The binder covers a mostly helical surface of an HPt domain-containing protein from Sphingobacterium, where aromatic and aliphatic side chains lie among polar ones, next to a short N-terminal loop. Every gain, loss or lack of change described here is a computational estimate, as is every structure.

Target sequence: MMDNSDIIREFITLYVAQTPVDEEALRTAIRNNNLNEIASKAHHIKPTMEYIGAFALKDRIITIESLAKEQADINLIKDEFAILEKQLQDLYQELQHYLNSLR

Starting minibinder, 72 residues: SPEKEAARELLLAFFELGDLDEVREFIEKLIKENPEKAEYYEKIFKLIDQLFSNPPPEFHSFFFRRRKEKNQ

In silico complex, binder last:
């Protein structure tokens, strides 16, 4: 019974539900200045950005992961994350609008 | 429906694992435990794989840029 349209709907529904949880985990790692956790949480989010086609967001995540692995100044990571937060909020709104338009 | 529940199960695994190859390994475990559902899991995985291989045109907007150098 399920077709491509059904899978797209389920994927977007779960993405919007799940990605904010992943974002909060990254925020917490940054708040705690835990560079290993920052790299780990950024690495976890990276493929979901690619699969939704959010390549600008993927590039931002890659930058955050790289800065954490290089043990860069946490303020550089915080600056990048602030941009990511705004981009993700826009993405969630776009995805919710898309879900509503599917029927 | 059982197909919808399989889809949710596999998509949640994807969000946890972050890698379709690891989701494939997870599916093989599910089939081992529930061989009667094998065709559901295989069909749903194929649909997910097709989604990411040929995403809908709407994914070309604000958050989607699929243009990478194809000759690299």
């Amino acid at each position: 019974m399920m077709d491509n349209s059904d899978i797209i709907r389920e994927f977007i529904t779960l993405y919007v539900a799940q990605t904010p949880v992943d974002e909060e985990a990254l925020r917490t790692a940054i708040r705690n200045n835990n560079l290993n956790e920052i790299a780990s949480k950024a690495h976890h989010i990276k493929p979901t950005m690619e699969y939704i086609g959010a390549f600008a967001l993927k590039d931002r995540i890659i930058t955050i992961e790289s800065l954490a692995k290089e043990q860069a100044d946490i303020n550089l990571i915080k600056d990048e994350f602030a941009i990511l937060e705004k981009q993700l909020q826009d993405l969630y709104q776009e995805l919710q609008h898309y879900l509503n338009s599917l029927r | 429906s059982p197909e919808k529940e399989a889809a949710r199960e596999l998509l949640l695994a994807f969000f946890e694992l972050g890698d379709l190859d690891e989701v494939r390994e997870f599916i093989e475990k599910l089939i081992k435990e529930n061989p009667e559902k094998a065709e559901y899991y295989e069909k749903i995985f194929k649909l997910i794989d097709q989604l990411f291989s040929n995403p809908p045109p709407e994914f070309h907007s604000f958050f989607f840029r699929r243009r990478k150098e194809k000759n690299q």

Each candidate is built on, and compared with, the best design so far, called the template. All substitutions are in the binder, and residues belong to the binder unless marked as the target's.

## Candidate 1

Problem: What do L47V and Q50Y, both in helix 3, do to the starting design?

Solution: They are expected to reduce affinity. L47 lies against target M2, D3 and I7, while the shorter valine meets target N4 and I7. Y50 finds no lasting partner, and I44 loses target M2. Poorer coverage of the target's N-terminus is a plausible cause, and the starting design remains the template.

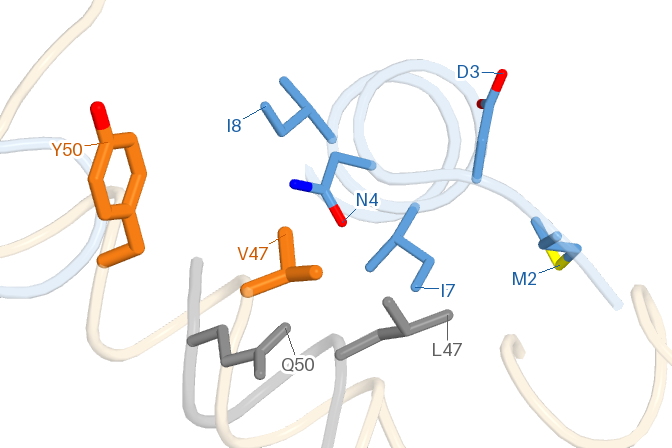
L47V and Q50Y, with old side chains in gray and new ones in orange, beside target M2, D3, N4 and I7 in blue. In every panel, a dashed line is a polar contact in that particular model; the text goes by what most predictions agree on, which may be fewer bonds.

## Candidate 2

Problem: How does L11F in helix 1 fare with G18H in the following loop?

Solution: Affinity is expected to fall, so neither is kept. The phenylalanine retains leucine's contacts with target E10, F11 and L14 and adds target I7, while H18 only grazes target H43, H44 and P47. E3, I44 and L47 each lose a contact at the target's N-terminus, perhaps because the binder shifts.

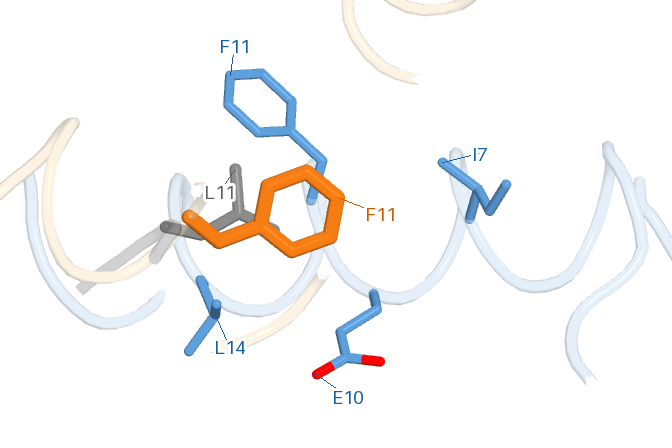
L11F beside target I7, E10, F11 and L14.

## Candidate 3

Problem: What if K70E, in helix 5, joins L11F and G18H?

Solution: This set is also expected to reduce affinity and is dropped. Position 70 does not engage the target with either charge. The ring at 11 again reaches target I7, H18 again makes only glancing contact, and the same N-terminal contacts disappear.

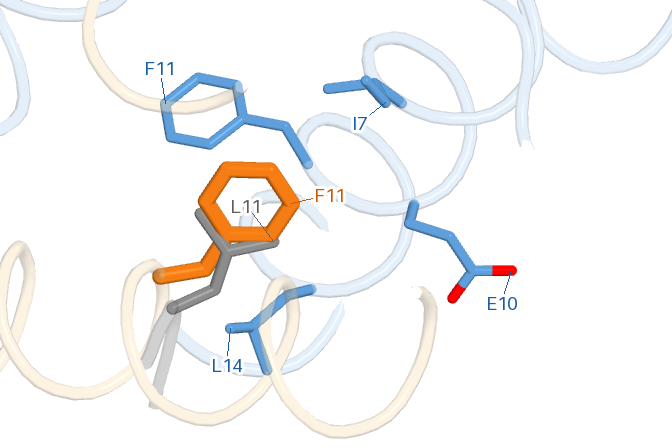
L11F with target I7, E10, F11 and L14 around it.

## Candidate 4

Problem: What follows from E3L and F15V in helix 1, with F52Y in helix 3?

Solution: A large reduction in affinity is expected, and the template stays. The candidate cannot be placed reliably, so only the old contacts offer clues. E3 hydrogen-bonds to the backbone of target M1 and M2, which a leucine side chain cannot do. F15 nestles among target F11, L14, Y15, Q18 and T48, a space valine probably underfills. F52Y adds a hydroxyl to a ring that met target F11 and Y51.

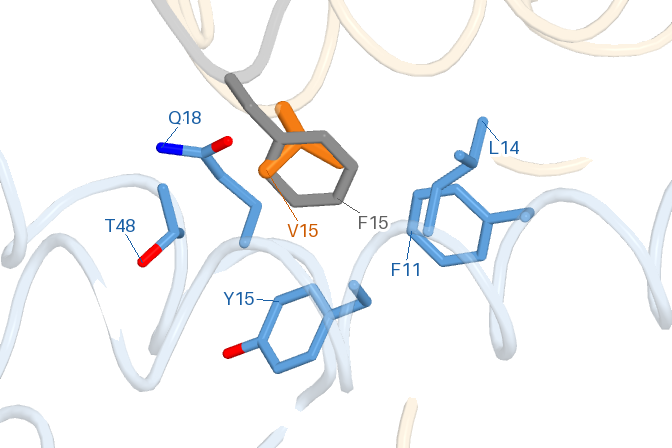
F15V among target F11, L14, Y15, Q18 and T48.

## Candidate 5

Problem: How do G18H and K70E behave alongside K43Y in helix 3?

Solution: Together they are expected to enhance affinity, and this becomes the template. Where glycine hardly reached the target, H18 rests on target P47 and Y51 and hydrogen-bonds to target Y51 and the backbone of target H44. Y43 replaces a loosely engaged lysine, covering target M1 and bonding to the backbone of target M2. These additions may outweigh the loss of F15's contacts with target H44 and T48, though no single substitution can take the credit.

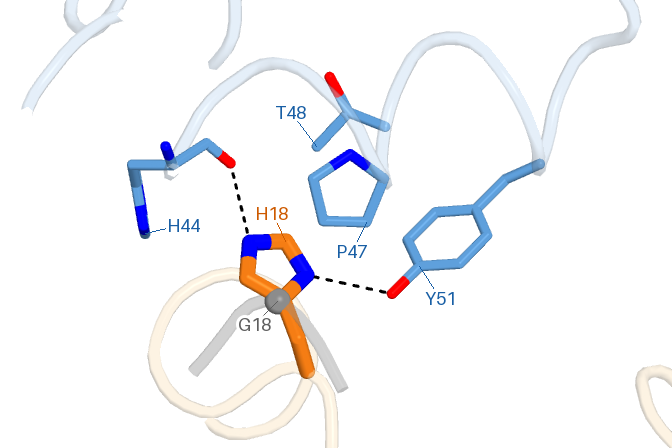
G18H near target H44, P47, T48 and Y51.

## Candidate 6

Problem: On this template, what is the effect of E3Q, L11F and the helix 5 substitution R67E?

Solution: The combination is expected to reduce affinity and is set aside. Q3 preserves the glutamate's contacts with target M1 and M2, and position 67 stays free of the target. The ring at 11 adds target I7, while L12 moves from target L14 to target Q18. The contacts give no clear reason for the decline.

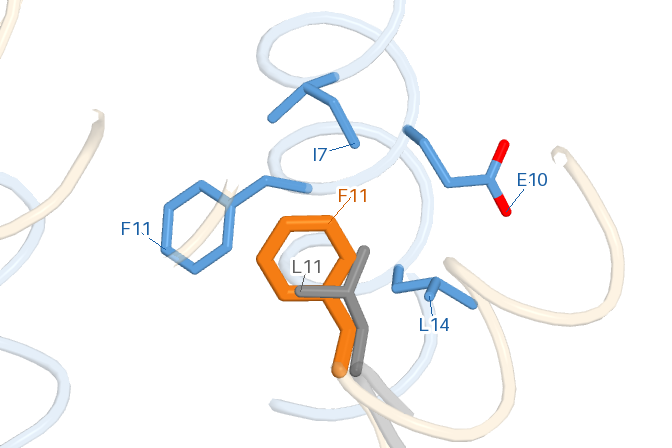
L11F facing target I7, E10, F11 and L14.

## Candidate 7

Problem: What happens when L11F is paired with R8K, one helical turn away?

Solution: Affinity is expected to stay about the same, so the template is retained. Lysine lies against target L14 as arginine did. The ring at 11 gains target I7 while L12 loses target L14, possibly an even trade.

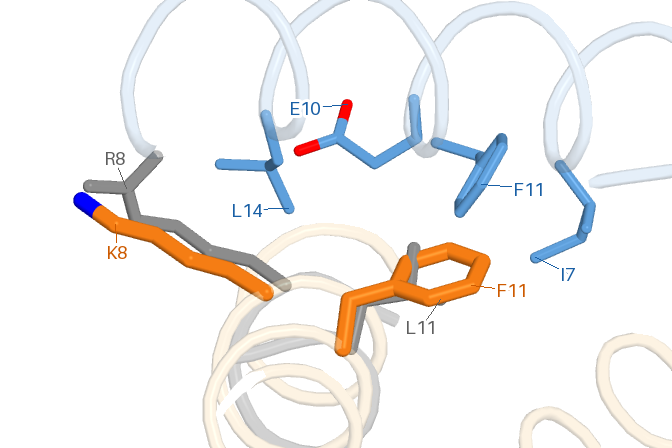
L11F and R8K beside target I7, E10, F11 and L14.

## Candidate 8

Problem: What do R8H and Y43W bring?

Solution: Reduced affinity is expected, and both are discarded. Tryptophan reproduces the tyrosine's contacts with target M1 and M2. Histidine at 8 only skims target E10 and L14, whereas the longer arginine leaned on the latter, and H18 no longer rests against target Y51. Shorter reach at 8 may contribute.

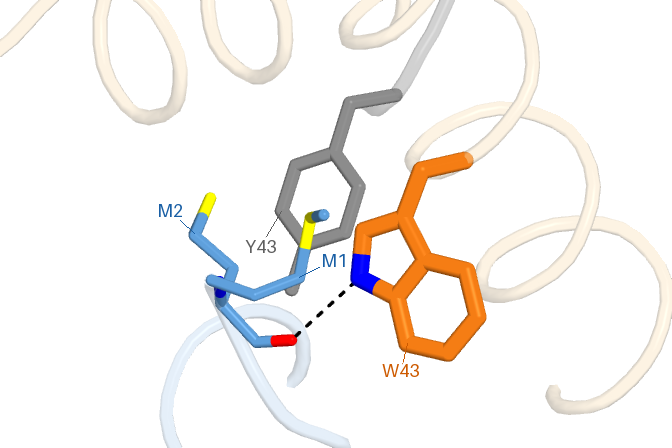
Y43W next to target M1 and M2.

## Candidate 9

Problem: What if H18G and Y43K restore the starting residues while L51F enters helix 3?

Solution: This is expected to reduce affinity sharply, leaving the template in place. Glycine gives up the hydrogen bonds to target H44 and Y51, and lysine gives up the bond to target M2. F51 extends leucine's contact with target I8 to target I7 and F11, but that either fails to compensate or brings crowding of its own.

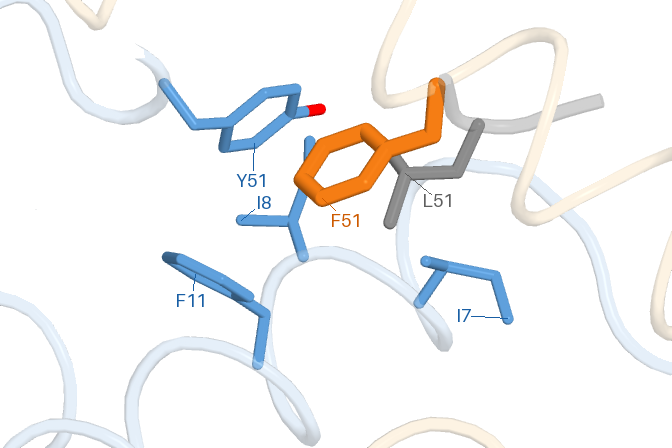
L51F among target I7, I8, F11 and Y51.

## Candidate 10

Problem: How does the template respond to Y43K, I44V and Q50E, all in helix 3?

Solution: Little change in affinity is expected, and the candidate is not adopted. K43 and V44 keep only faint contact around target M2, and position 50 brushes target N4 before and after. The contacts of Y43 thus appear dispensable here, which hints that candidate 9 suffers more from its changes at 18 or 51.

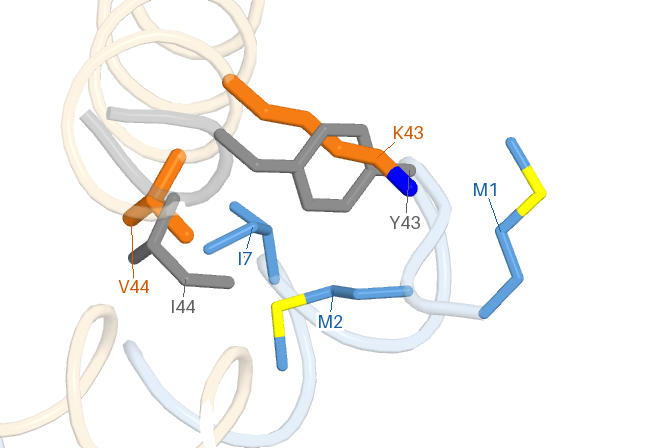
Y43K and I44V near target M1, M2 and I7.

## Candidate 11

Problem: What comes of L12V in helix 1 with H18L in the loop?

Solution: The pair is expected to reduce affinity greatly and is rejected. Valine still touches target L14. L18 sits against target H44, P47 and T48 and has a backbone hydrogen bond to target Y51, but its side chain cannot replace histidine's polar bonds. Filling this site with hydrocarbon seems insufficient, even with a new salt bridge between K4 and target E10.

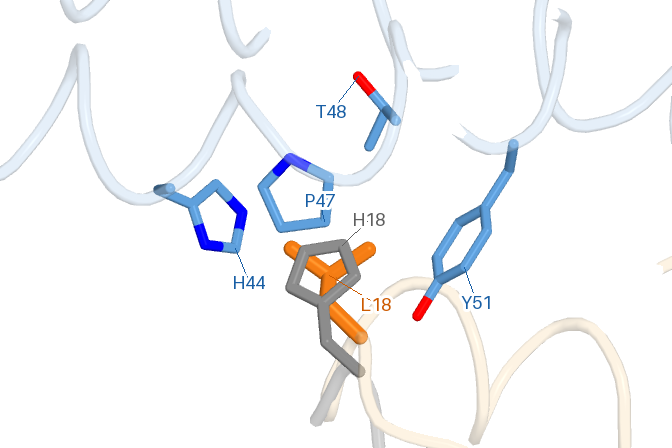
H18L beside target H44, P47, T48 and Y51.

## Candidate 12

Problem: Where do K4L and F15A in helix 1, plus F62I in helix 4, lead?

Solution: Affinity is expected to drop steeply, so the template stands. The binder's position is too uncertain to read new contacts. In the template, K4 touches target E10, F15 fits against target F11, L14 and Y15, and F62 has no stable partner. Losing the ring at 15 is a likely cause, as in candidate 4, although neither candidate isolates it.

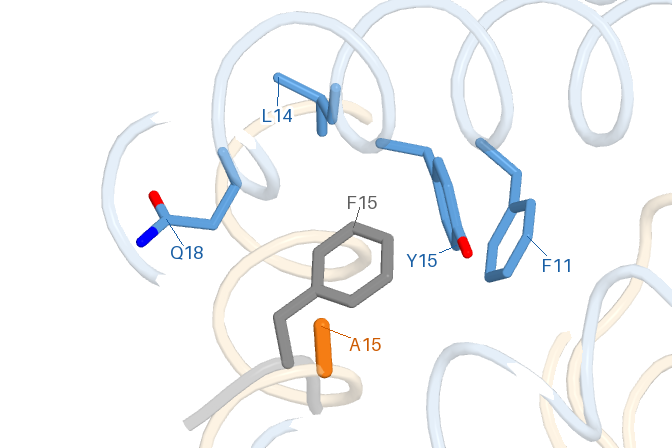
F15A, laid onto the template's pose, with target F11, L14, Y15 and Q18.

## Candidate 13

Problem: What about L11Y and E16A in helix 1, with R65A in helix 5?

Solution: They are expected to reduce affinity severely, and none is kept. No dependable arrangement of the complex emerges. E16 and R65 have little or no contact in the template, which directs suspicion to position 11. Phenylalanine is tolerated there in candidate 7, so tyrosine's hydroxyl may be hard to bury beside target F11 and L14.

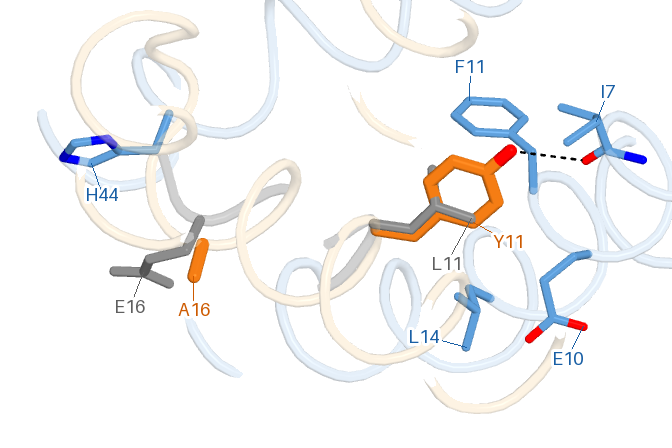
L11Y and E16A with target I7, E10, F11, L14 and H44.

## Candidate 14

Problem: How do L12I, L47A and R66K, spread over three helices, perform?

Solution: A major loss of affinity is expected, and the template is unchanged. The model does not settle on a trustworthy placement. Alanine is probably too small to cover target M2 and D3 as L47 does, echoing candidate 1. Beta-branched isoleucine could also disturb helix 1 near target L14, while R66 has no regular contact to lose.

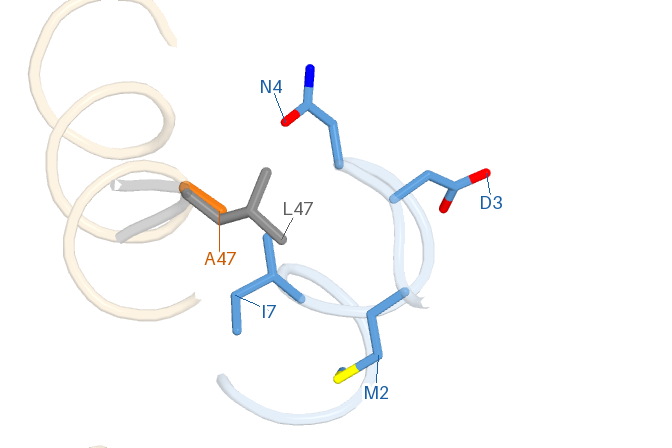
L47A, laid onto the template's pose, with target M2, D3, N4 and I7.

## Candidate 15

Problem: What results from H18Q, F62V and R65I?

Solution: These substitutions are expected to reduce affinity and go no further. Positions 62 and 65 lack persistent contacts before and after. Glutamine touches target H44 and P47 but, although polar, does not reproduce histidine's hydrogen bonds or its contact with target Y51. The shape of the imidazole ring may matter as well as its polarity.

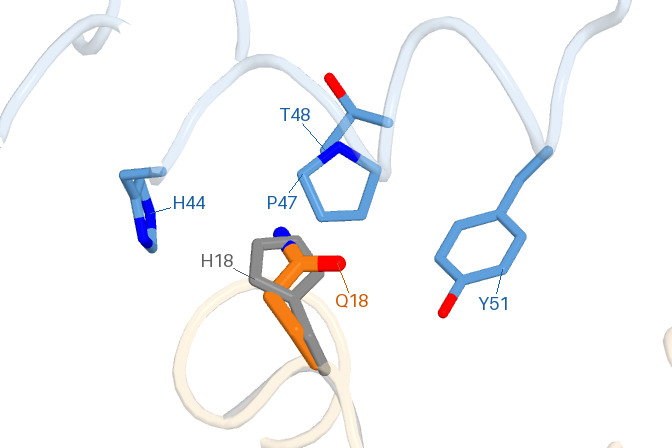
H18Q near target H44, P47, T48 and Y51.

## Candidate 16

Problem: What do Q50E and F52L do in helix 3?

Solution: They are expected to enhance affinity greatly, and both enter the template. E50 only brushes target N4, as glutamine did. L52 keeps the phenylalanine's contact with target F11 and drops the one with target Y51. The contacts alone do not explain the gain, though a smaller side chain might let neighboring residues settle more comfortably.

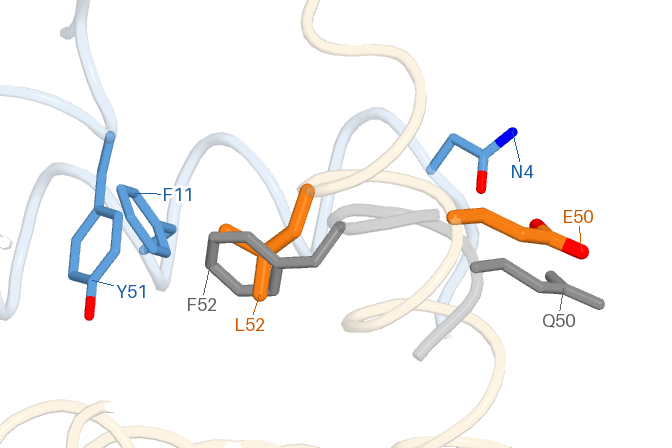
F52L and Q50E beside target N4, F11 and Y51.

## Candidate 17

Problem: How do R8K and L11F fare now, joined by the loop substitution F63L?

Solution: Lower affinity is expected, so the template holds. Here R8 forms a salt bridge with target E10, which lysine does not maintain. The ring at 11 again reaches target I7, but I48 loses that residue, L12 loses target L14 and L52 loses target F11, suggesting that the ring displaces its neighbors. Position 63 also moves from target A54 to target L91.

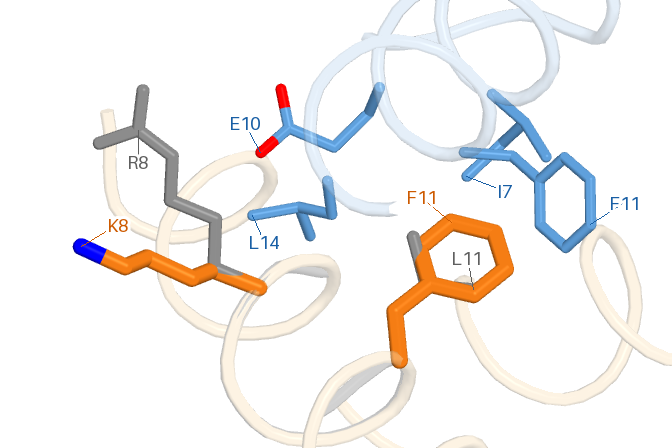
L11F and R8K facing target I7, E10, F11 and L14.

## Candidate 18

Problem: What is the effect of E3Q together with L52F?

Solution: The pair is expected to reduce affinity greatly and is not retained. Q3 keeps the hydrogen bond to the backbone of target M2 but loses target M1, and K4 loses target E10. F52 regains target Y51. This mirrors candidate 16 and supports a preference for leucine at 52, although E3Q may share the blame.

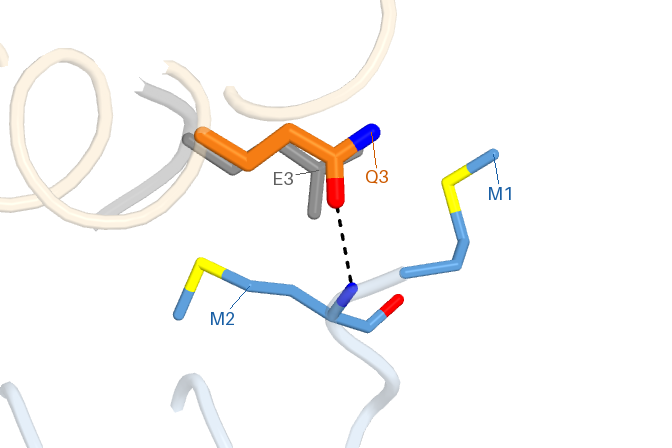
E3Q next to target M1 and M2.

## The resulting design

The best design overall is candidate 16, which carries G18H, K43Y, Q50E, F52L and K70E. Together these are expected to enhance affinity greatly over the start.

Final sequence: SPEKEAARELLLAFFELHDLDEVREFIEKLIKENPEKAEYYEYIFKLIDELLSNPPPEFHSFFFRRRKEENQ

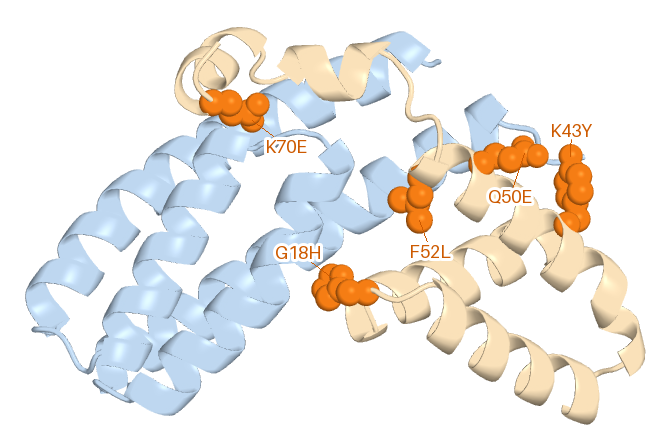
The whole final complex, with the target in pale blue, the binder in pale orange and side chains that differ from the start as orange spheres.

The predictions favor a hydrophobic center with carefully sized side chains, though every preference is inferred from substitutions made in groups. L11 and an aromatic F15 cover target F11 and L14, while L47, I48, L51 and L52 line the patch formed by target I7, I8 and F11. F59 and F62 extend the interface toward target Y98.

At the edges, the predictions favor histidine at 18, bonding to target H44 and Y51, along with arginine at 8 opposite target E10 and glutamate at 3 by the target's N-terminal backbone. Y43 adds contact there but appears replaceable.

They argue against shrinking positions 15 or 47, replacing H18 with glycine, leucine or glutamine, putting tyrosine at 11, or restoring a ring at 52. Phenylalanine at 11 touches more of the target yet appears in no improved candidate, so extra contact alone is a poor guide to predicted affinity.